User: A leucine in one of the target's loops sits among the side chains of my nanobody. The target is bacterial 6-carboxy-5,6,7,8-tetrahydropterin synthase: MFEIEVELSFSSAHYLRGYKGKCESLHGHNWRVKATVSGKELNKEGLLLDFKELKERLRNVLEELDHKNLNEISYFKKVNPTSENIAKFIFDKLKREIIKGKLKKITVWESDNSSASYYEE

The starting nanobody is: QVKLEESGGGSVQAGGSLRLSCAASGHTFSDYAMGWFRQVPGKEREGVARIFVGFNIPWYADSVRDRFTISQDNAKNTVYLQMNSLKLEDTAIYYCTLGDFEKGGDAEEYEVWGQGTQVTVSS

The two are predicted to dock like this:
């Protein structure tokens, strides 16, 4: 079984509804995002999936979030834009764009030392 | 090093309007917010409005929502606070602030402060 990973980032603002503390006021983050794809087969060049292709597809998903107030995005009007829900949003969107291998995991770093992941077995 | 040039304060009758402006220079933040806190003597500073510069994403305190509008002119590194339908309780010293965009609503998180602009609303 092979895995490949790519990492990109996006910047946006959010707040958490019903949360008491600093996160309830609108503030920004530079989110770092890692996507992991797995598979058993390589193409004739020995690639599971081209890093550039995976990055491009991830970038297109992140453009929906980048430089936005996440709380104004329709999906996040129904759920708080936590790192967990951001990871799930990215996973669900990117999963539909993967043509080789299987999207295994999305990890989102809210800071240098705090992250959340969403994955499917 | 970082300078904030404030203007636009003064006196106005209730129901009137004022526009504050704040020009920033010398900062090195990549992603930053500018905005205003206000202070009534003897009370804590409270956030009024902020804008995430370049993102053009505003935030407003509940007490001013729908009456105040914050906006930006990136070419001039200037933000504006249009204050409409002013009330007696809006009387305060208004301080322009600038900070890293990860800063929240607490005054103590902000590093750069203007000198303050008096706004007086009378009946």
């Amino acid at each position: 079984m092979f895995e490949i990973e790519v990492e990109l980032s996006f910047s946006s603002a959010h707040y958490l509804r019903g949360y008491k503390g600093k996160c309830e006021s609108l503030h920004g983050h530079n989110w770092r995002v890692k996507a992991t794809v797995s598979g058993k087969e390589l193409n004739k060049e020995g690639l599971l999936l081209d890093f550039k292709e995976l990055k491009e597809r991830l970038r297109n998903v992140l453009e929906e979030l980048d430089h936005k107030n996440l709380n104004e995005i329709s999906y996040f009007k129904k759920v708080n834009p936590t790192s967990e829900n951001i990871a799930k949003f990215i996973f669900d969107k990117l999963k539909r764009e993967i043509i080789k291998g299987k999207l295994k995991k999305i990890t989102v770093w809210e800071s240098d030392n705090s992250s959340a992941s969403y994955y499917e077995e | 090093q970082v300078k904030l040039e404030e203007s636009g304060g003064g006196s106005v009758q209730a129901g009137g309007s004022l526009r504050l402006s704040c020009a920033a220079s010398g900062h090195t933040f990549s992603d930053y917010a500018m905005g205003w806190f206000r202070q009534v003597p003897g009370k804590e500073r409270e956030g009024v409005a902020r804008i995430f510069v370049g993102f053009n994403i505003p935030w407003y305190a509940d007490s001013v929502r729908d009456r105040f509008t914050i906006s930006q002119d990136n070419a001039k590194n200037t933000v504006y606070l249009q204050m409409n339908s002013l009330k007696l309780e809006d009387t305060a010293i208004y301080y322009c602030t600038l900070g890293d965009f990860e800063k929240g609503g607490d005054a103590e998180e902000y590093e750069v402060w203007g000198q303050g602009t008096q706004v007086t609303v009378s009946s």

How do they meet?

Advisor: That leucine is L26, numbering each chain sequentially rather than by an antibody scheme. In the binder's CDR2, R50 hydrogen-bonds to its backbone, while F52 and W59 rest against it. F52 also meets target A13 and H27, and binder F55, I57 and F101 cover neighbouring patches. Every structure and outcome here is computed, with no measured affinity behind it.

User: Does I to Y at position 57 of the binder compromise recognition of the target?

Advisor: Yes, predicted recognition is severely compromised. I57, in CDR2, lies against target K68 and N69, whereas the tyrosine design cannot be placed reliably. A large, rigid ring may not fit where the branched side chain sits.

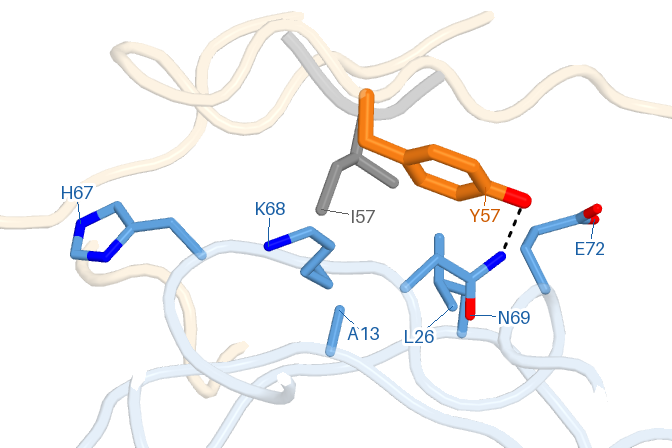
I to Y at position 57 near target K68 and N69, with the old side chain gray, the new one orange and target residues blue. Dashes in these pictures mark polar contacts in a single prediction; the text counts only contacts that most of the models share.

User: How does F to R at position 101 look for binding?

Advisor: Very poor; predicted binding deteriorates sharply. F101, in CDR3, covers target S11, G28, H29 and N30, and its backbone hydrogen-bonds to that of G28. With arginine, no dependable complex emerges. A flexible, charged chain probably cannot replace the flat ring.

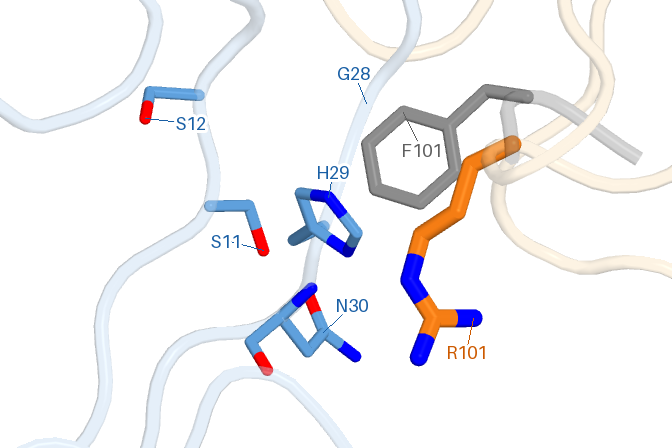
F to R at position 101, with target S11, G28, H29 and N30.

User: Do F to N at position 55, F to N at 101 and K to Q at 103 make this a weaker binder?

Advisor: Yes, much weaker in the prediction, with its placement uncertain. F55 normally leans on target S11 and H67, while K103 only grazes L26 and H27. Losing the rings at both 55 and 101 plausibly removes too much nonpolar surface, though the mutations cannot be judged separately.

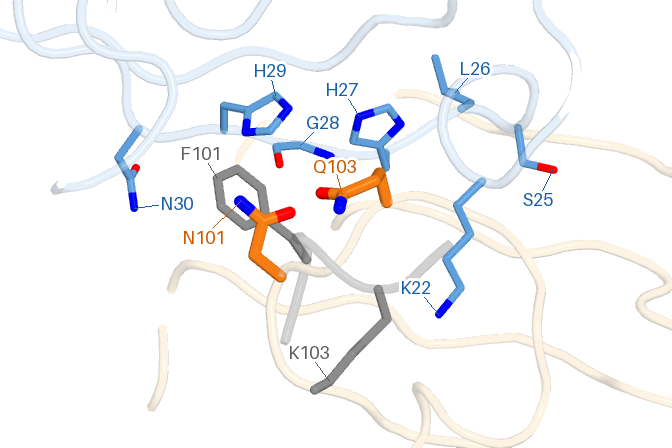
F to N at position 101 and K to Q at 103, laid onto the earlier pose near target H27 to N30.

User: Does K to S at position 103 alone compromise recognition?

Advisor: No, predicted recognition is essentially unaffected. Serine skims target L26 and H27 just as lysine does, suggesting that this side chain contributes little. Elsewhere, binder R50 gains a hydrogen bond to S25, while F101 loses touch with S11 and N30. The starting sequence remains the working design.

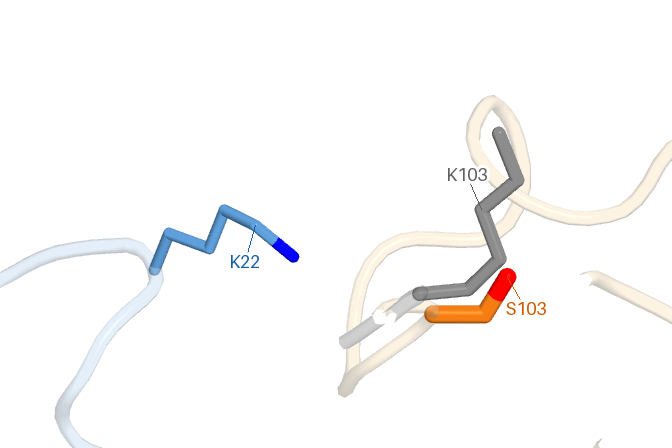
K to S at position 103, with target K22.

User: How do R to L at position 50, F to G at 55 and P to I at 58 look?

Advisor: Poor; modelled binding falls steeply, and no trustworthy arrangement appears. Leucine's side chain cannot make R50's hydrogen bond to target L26, and glycine offers no ring to S11 and H67. Either loss could matter more than replacing P58, which hardly reaches L26.

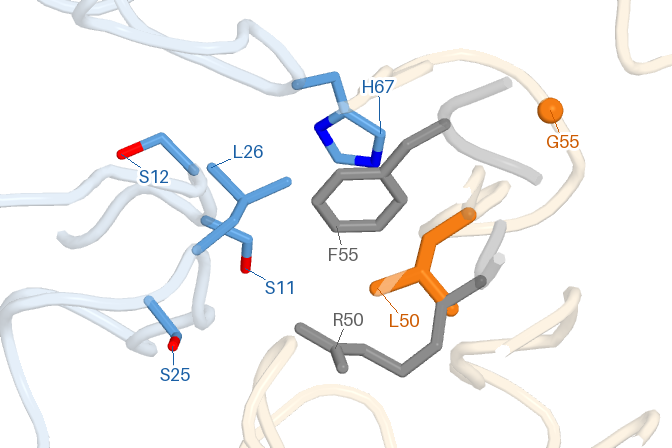
F to G at position 55 and R to L at 50, with target S11, L26 and H67.

User: Does G to E at position 104 weaken the binder?

Advisor: Yes, it is predicted to be weaker, with no reliable placement. G104, in CDR3, only brushes target H27, so lost contacts do not explain this. Negative charge may be unwelcome here.

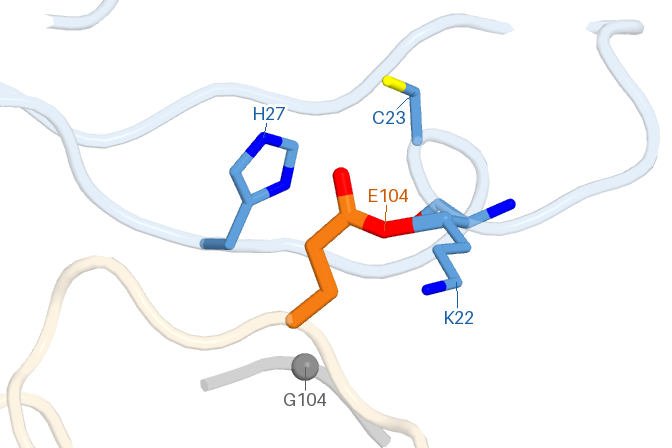
G to E at position 104, with target K22, C23 and H27.

User: Do R to D at position 50, I to L at 57 and E to R at 102 compromise recognition?

Advisor: Yes, computed recognition suffers badly, leaving the complex unresolved. Aspartate is short and cannot donate R50's hydrogen bond to target L26. Leucine reshapes the side chain facing K68 and N69, and arginine reverses a charge at the fringe of H27 through N30. The blame cannot be divided.

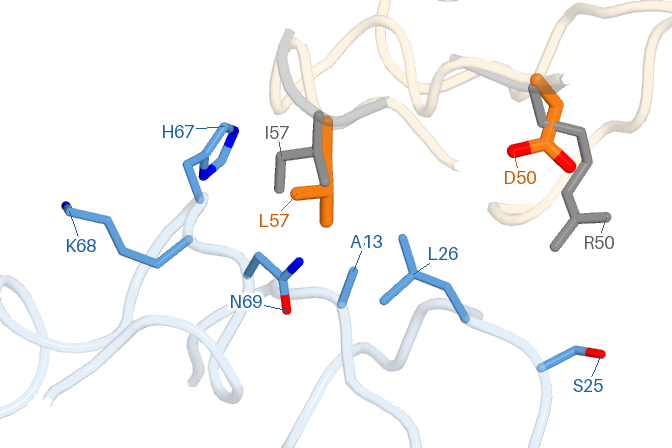
I to L at position 57 and R to D at 50, laid onto the earlier pose near target L26, K68 and N69.

User: How about D to T at position 31, F to N at 55 and I to L at 57?

Advisor: Very poor; expected binding drops far, without a credible docking. D31, in CDR1, has only glancing contact with target S11 and N30. The likelier trouble is disturbing F55 and I57 together, since they cover H67 through N69, but that is an inference.

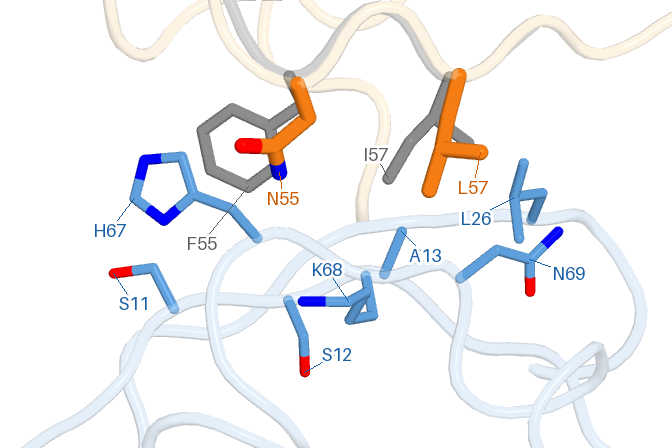
I to L at position 57 and F to N at 55, laid onto the earlier pose near target S11 and H67 to N69.

User: Does P to F at position 58 make a weaker binder?

Advisor: No, a stronger one by prediction, and it becomes the working design. Phenylalanine has as little contact with target L26 as proline does, but neighbouring I57 now reaches target A13. The benefit may be indirect, with the replacement of a rigid proline letting CDR2 settle differently.

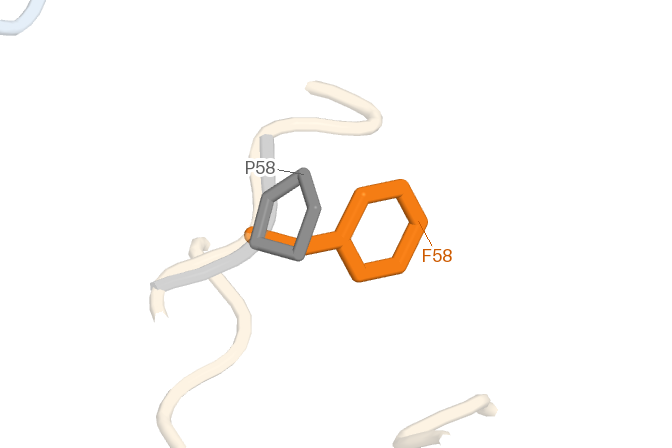
P to F at position 58, with no target residue close enough to be drawn.

User: Do F to H at position 52, F to D at 55 and G to H at 105 compromise recognition?

Advisor: Yes, predicted recognition falls far below the working design's, and the binding geometry is uncertain. F52 nestles among target A13, L26 and H27, where a more polar ring may suit less well. Aspartate puts a charge where F55 meets S11 and H67, while G105 is only marginally in touch with S25. No single culprit is established.

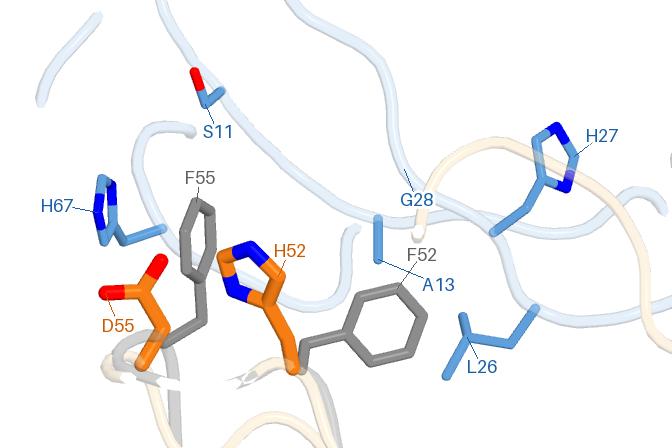
F to D at position 55 and F to H at 52, laid onto the earlier pose near target A13, L26, H27 and H67.

User: How does G to R at position 104 look?

Advisor: Unremarkable, with predicted binding about unchanged, so glycine stays. Where glycine just grazes target S25 through H27, arginine forms a salt bridge with E24, a backbone hydrogen bond to S25 and a hydrogen bond to H27, against which it also rests. The cost of ordering a long side chain and shedding water may cancel those gains. The nearby E24 could also explain why glutamate fares worse here.

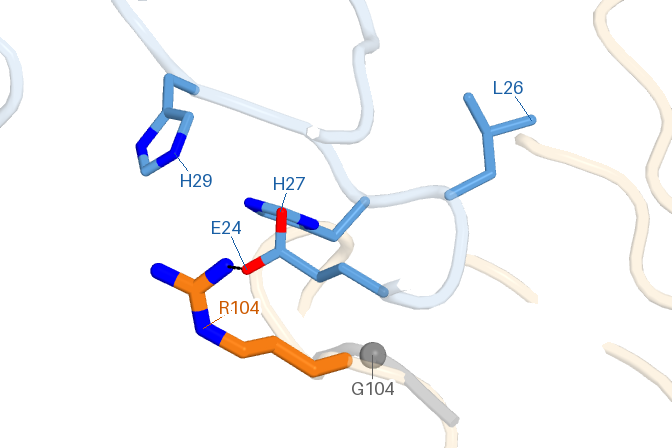
G to R at position 104, with target E24, L26, H27 and H29.

User: Does R to F at position 50 weaken the binder?

Advisor: Yes, it is predicted to be far weaker, with no convincing complex. Phenylalanine has no side-chain donor to replace arginine's hydrogen bond to the target L26 backbone. This single mutation suggests that the bond matters.

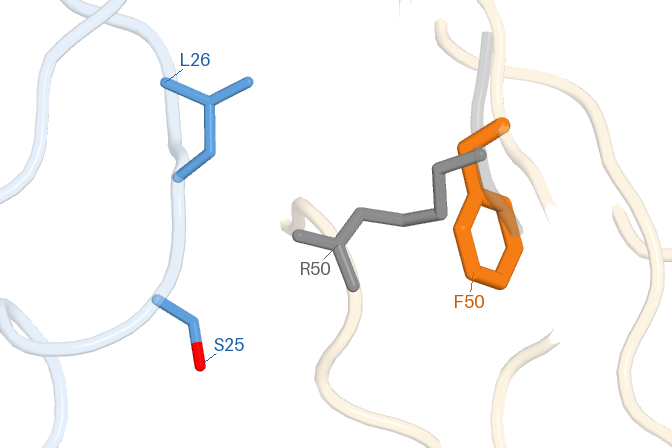
R to F at position 50, with target S25 and L26.

User: Do F to T at position 52, W to V at 59 and K to S at 103 compromise recognition?

Advisor: Yes, modelled recognition is heavily compromised, and the binder has no dependable position. F52 and W59 both press on target L26, and small branched replacements probably leave it uncovered. Serine at 103 is neutral alone in the starting design, which points toward the lost rings.

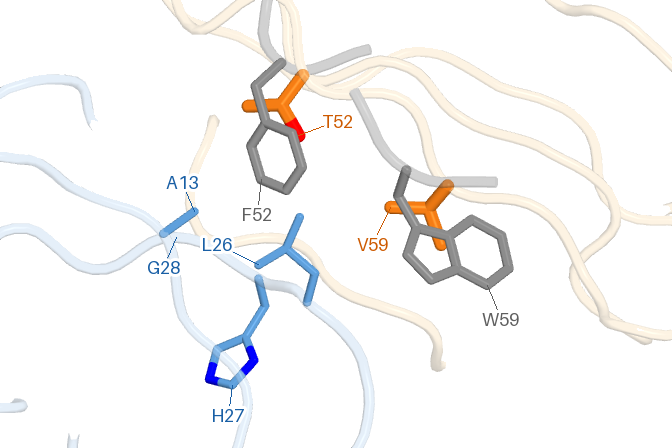
F to T at position 52 and W to V at 59, with target A13, L26, H27 and G28.

User: How do D to K at position 31, E to S at 102 and K to A at 103 look?

Advisor: Promising: predicted binding improves, and all three join F58 in the working design. K31 lies along target S11 and N30, which aspartate scarcely reaches. S102 makes a backbone hydrogen bond to target K22, while A103 stays peripheral. Binder R50 adds a hydrogen bond to S25, and F101 trades N30 for S12. The gain belongs to the set.

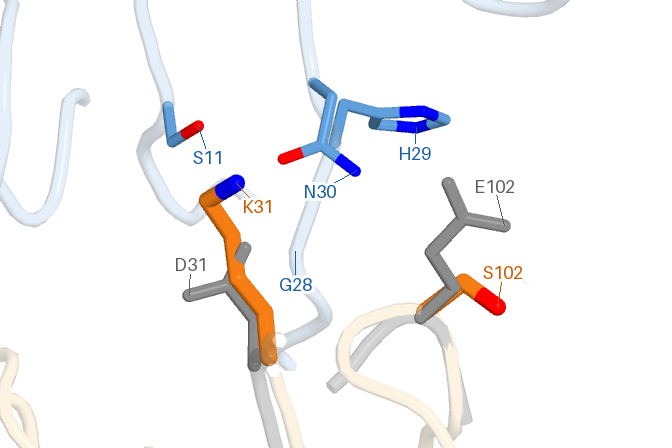
E to S at position 102 and D to K at 31, with target S11, G28, H29 and N30.

User: Does K to S at position 31 then make a weaker binder?

Advisor: Yes, weaker as predicted, so K31 stays. Serine keeps no steady contact with the target, apparently being too short to reach S11 and N30. This supports a contribution from lysine, without showing that it supplies the whole preceding gain.

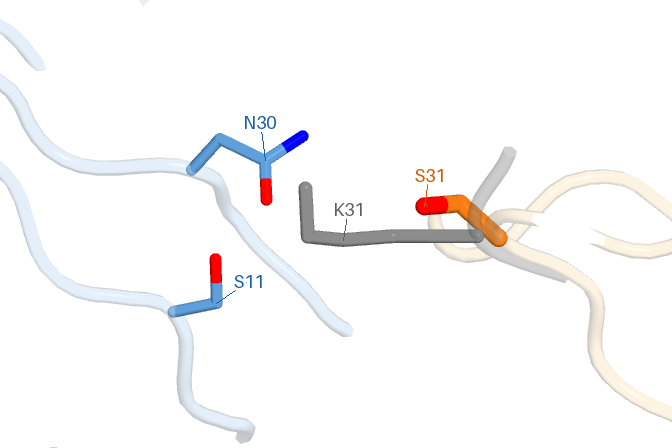
K to S at position 31, with target S11 and N30.

User: Do A to V at position 33, R to Y at 50 and Y to F at 110 compromise recognition?

Advisor: No, predicted recognition improves, and all three are kept. Y50 preserves the hydrogen bond to the target L26 backbone, although the one to S25 goes. Its hydroxyl presumably provides the donor that phenylalanine lacks. Positions 33 and 110 have no lasting target contact before or after, so the contacts do not explain the gain, and no one mutation earns the credit.

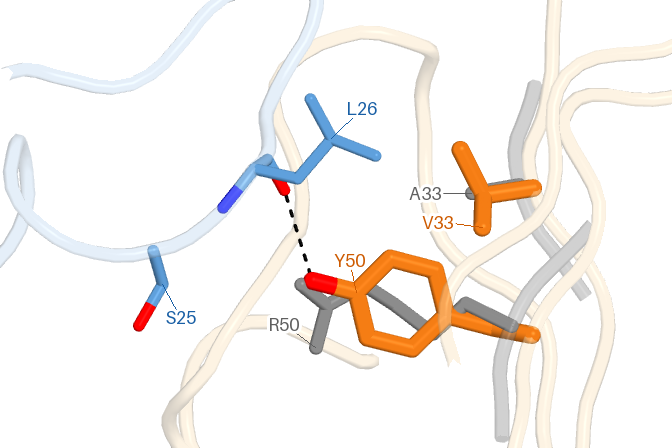
R to Y at position 50 and A to V at 33, with target S25 and L26.

User: Which design is best overall?

Advisor: That one, with a confidently modelled interface and far better predicted binding than the start. It carries K31, V33, Y50, F58, S102, A103 and F110. Its sequence is: QVKLEESGGGSVQAGGSLRLSCAASGHTFSKYVMGWFRQVPGKEREGVAYIFVGFNIFWYADSVRDRFTISQDNAKNTVYLQMNSLKLEDTAIYYCTLGDFSAGGDAEEFEVWGQGTQVTVSS

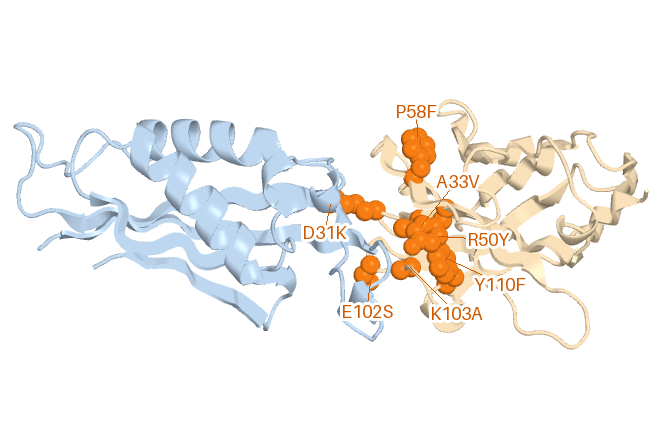
The whole final complex, with the target pale blue, the binder pale orange and side chains that differ from the start as orange spheres.

User: What does this target want from a binder?

Advisor: The predictions favor an aromatic surround for target L26, supplied by F52 and W59, and a long hydrogen-bond donor at position 50, tyrosine or arginine, for its backbone. They favor F101 across target S11, S12, G28 and H29, with a backbone bond to G28. F55 covers target S11 and H67, and I57 fits against A13 and K68. The case for 52, 55 and 59 rests on contacts and combined mutations.

At the rim, they favor lysine over serine at 31 and phenylalanine over proline at 58. Binder E109 also forms a salt bridge with target K22 in the final model, though no mutation tests it.

They disfavor small or polar replacements for the contacting rings, tyrosine at 57, glutamate at 104 and a side chain at 50 that cannot donate a hydrogen bond. Extra polar contacts at the edge, like those of R104, need not improve predicted binding.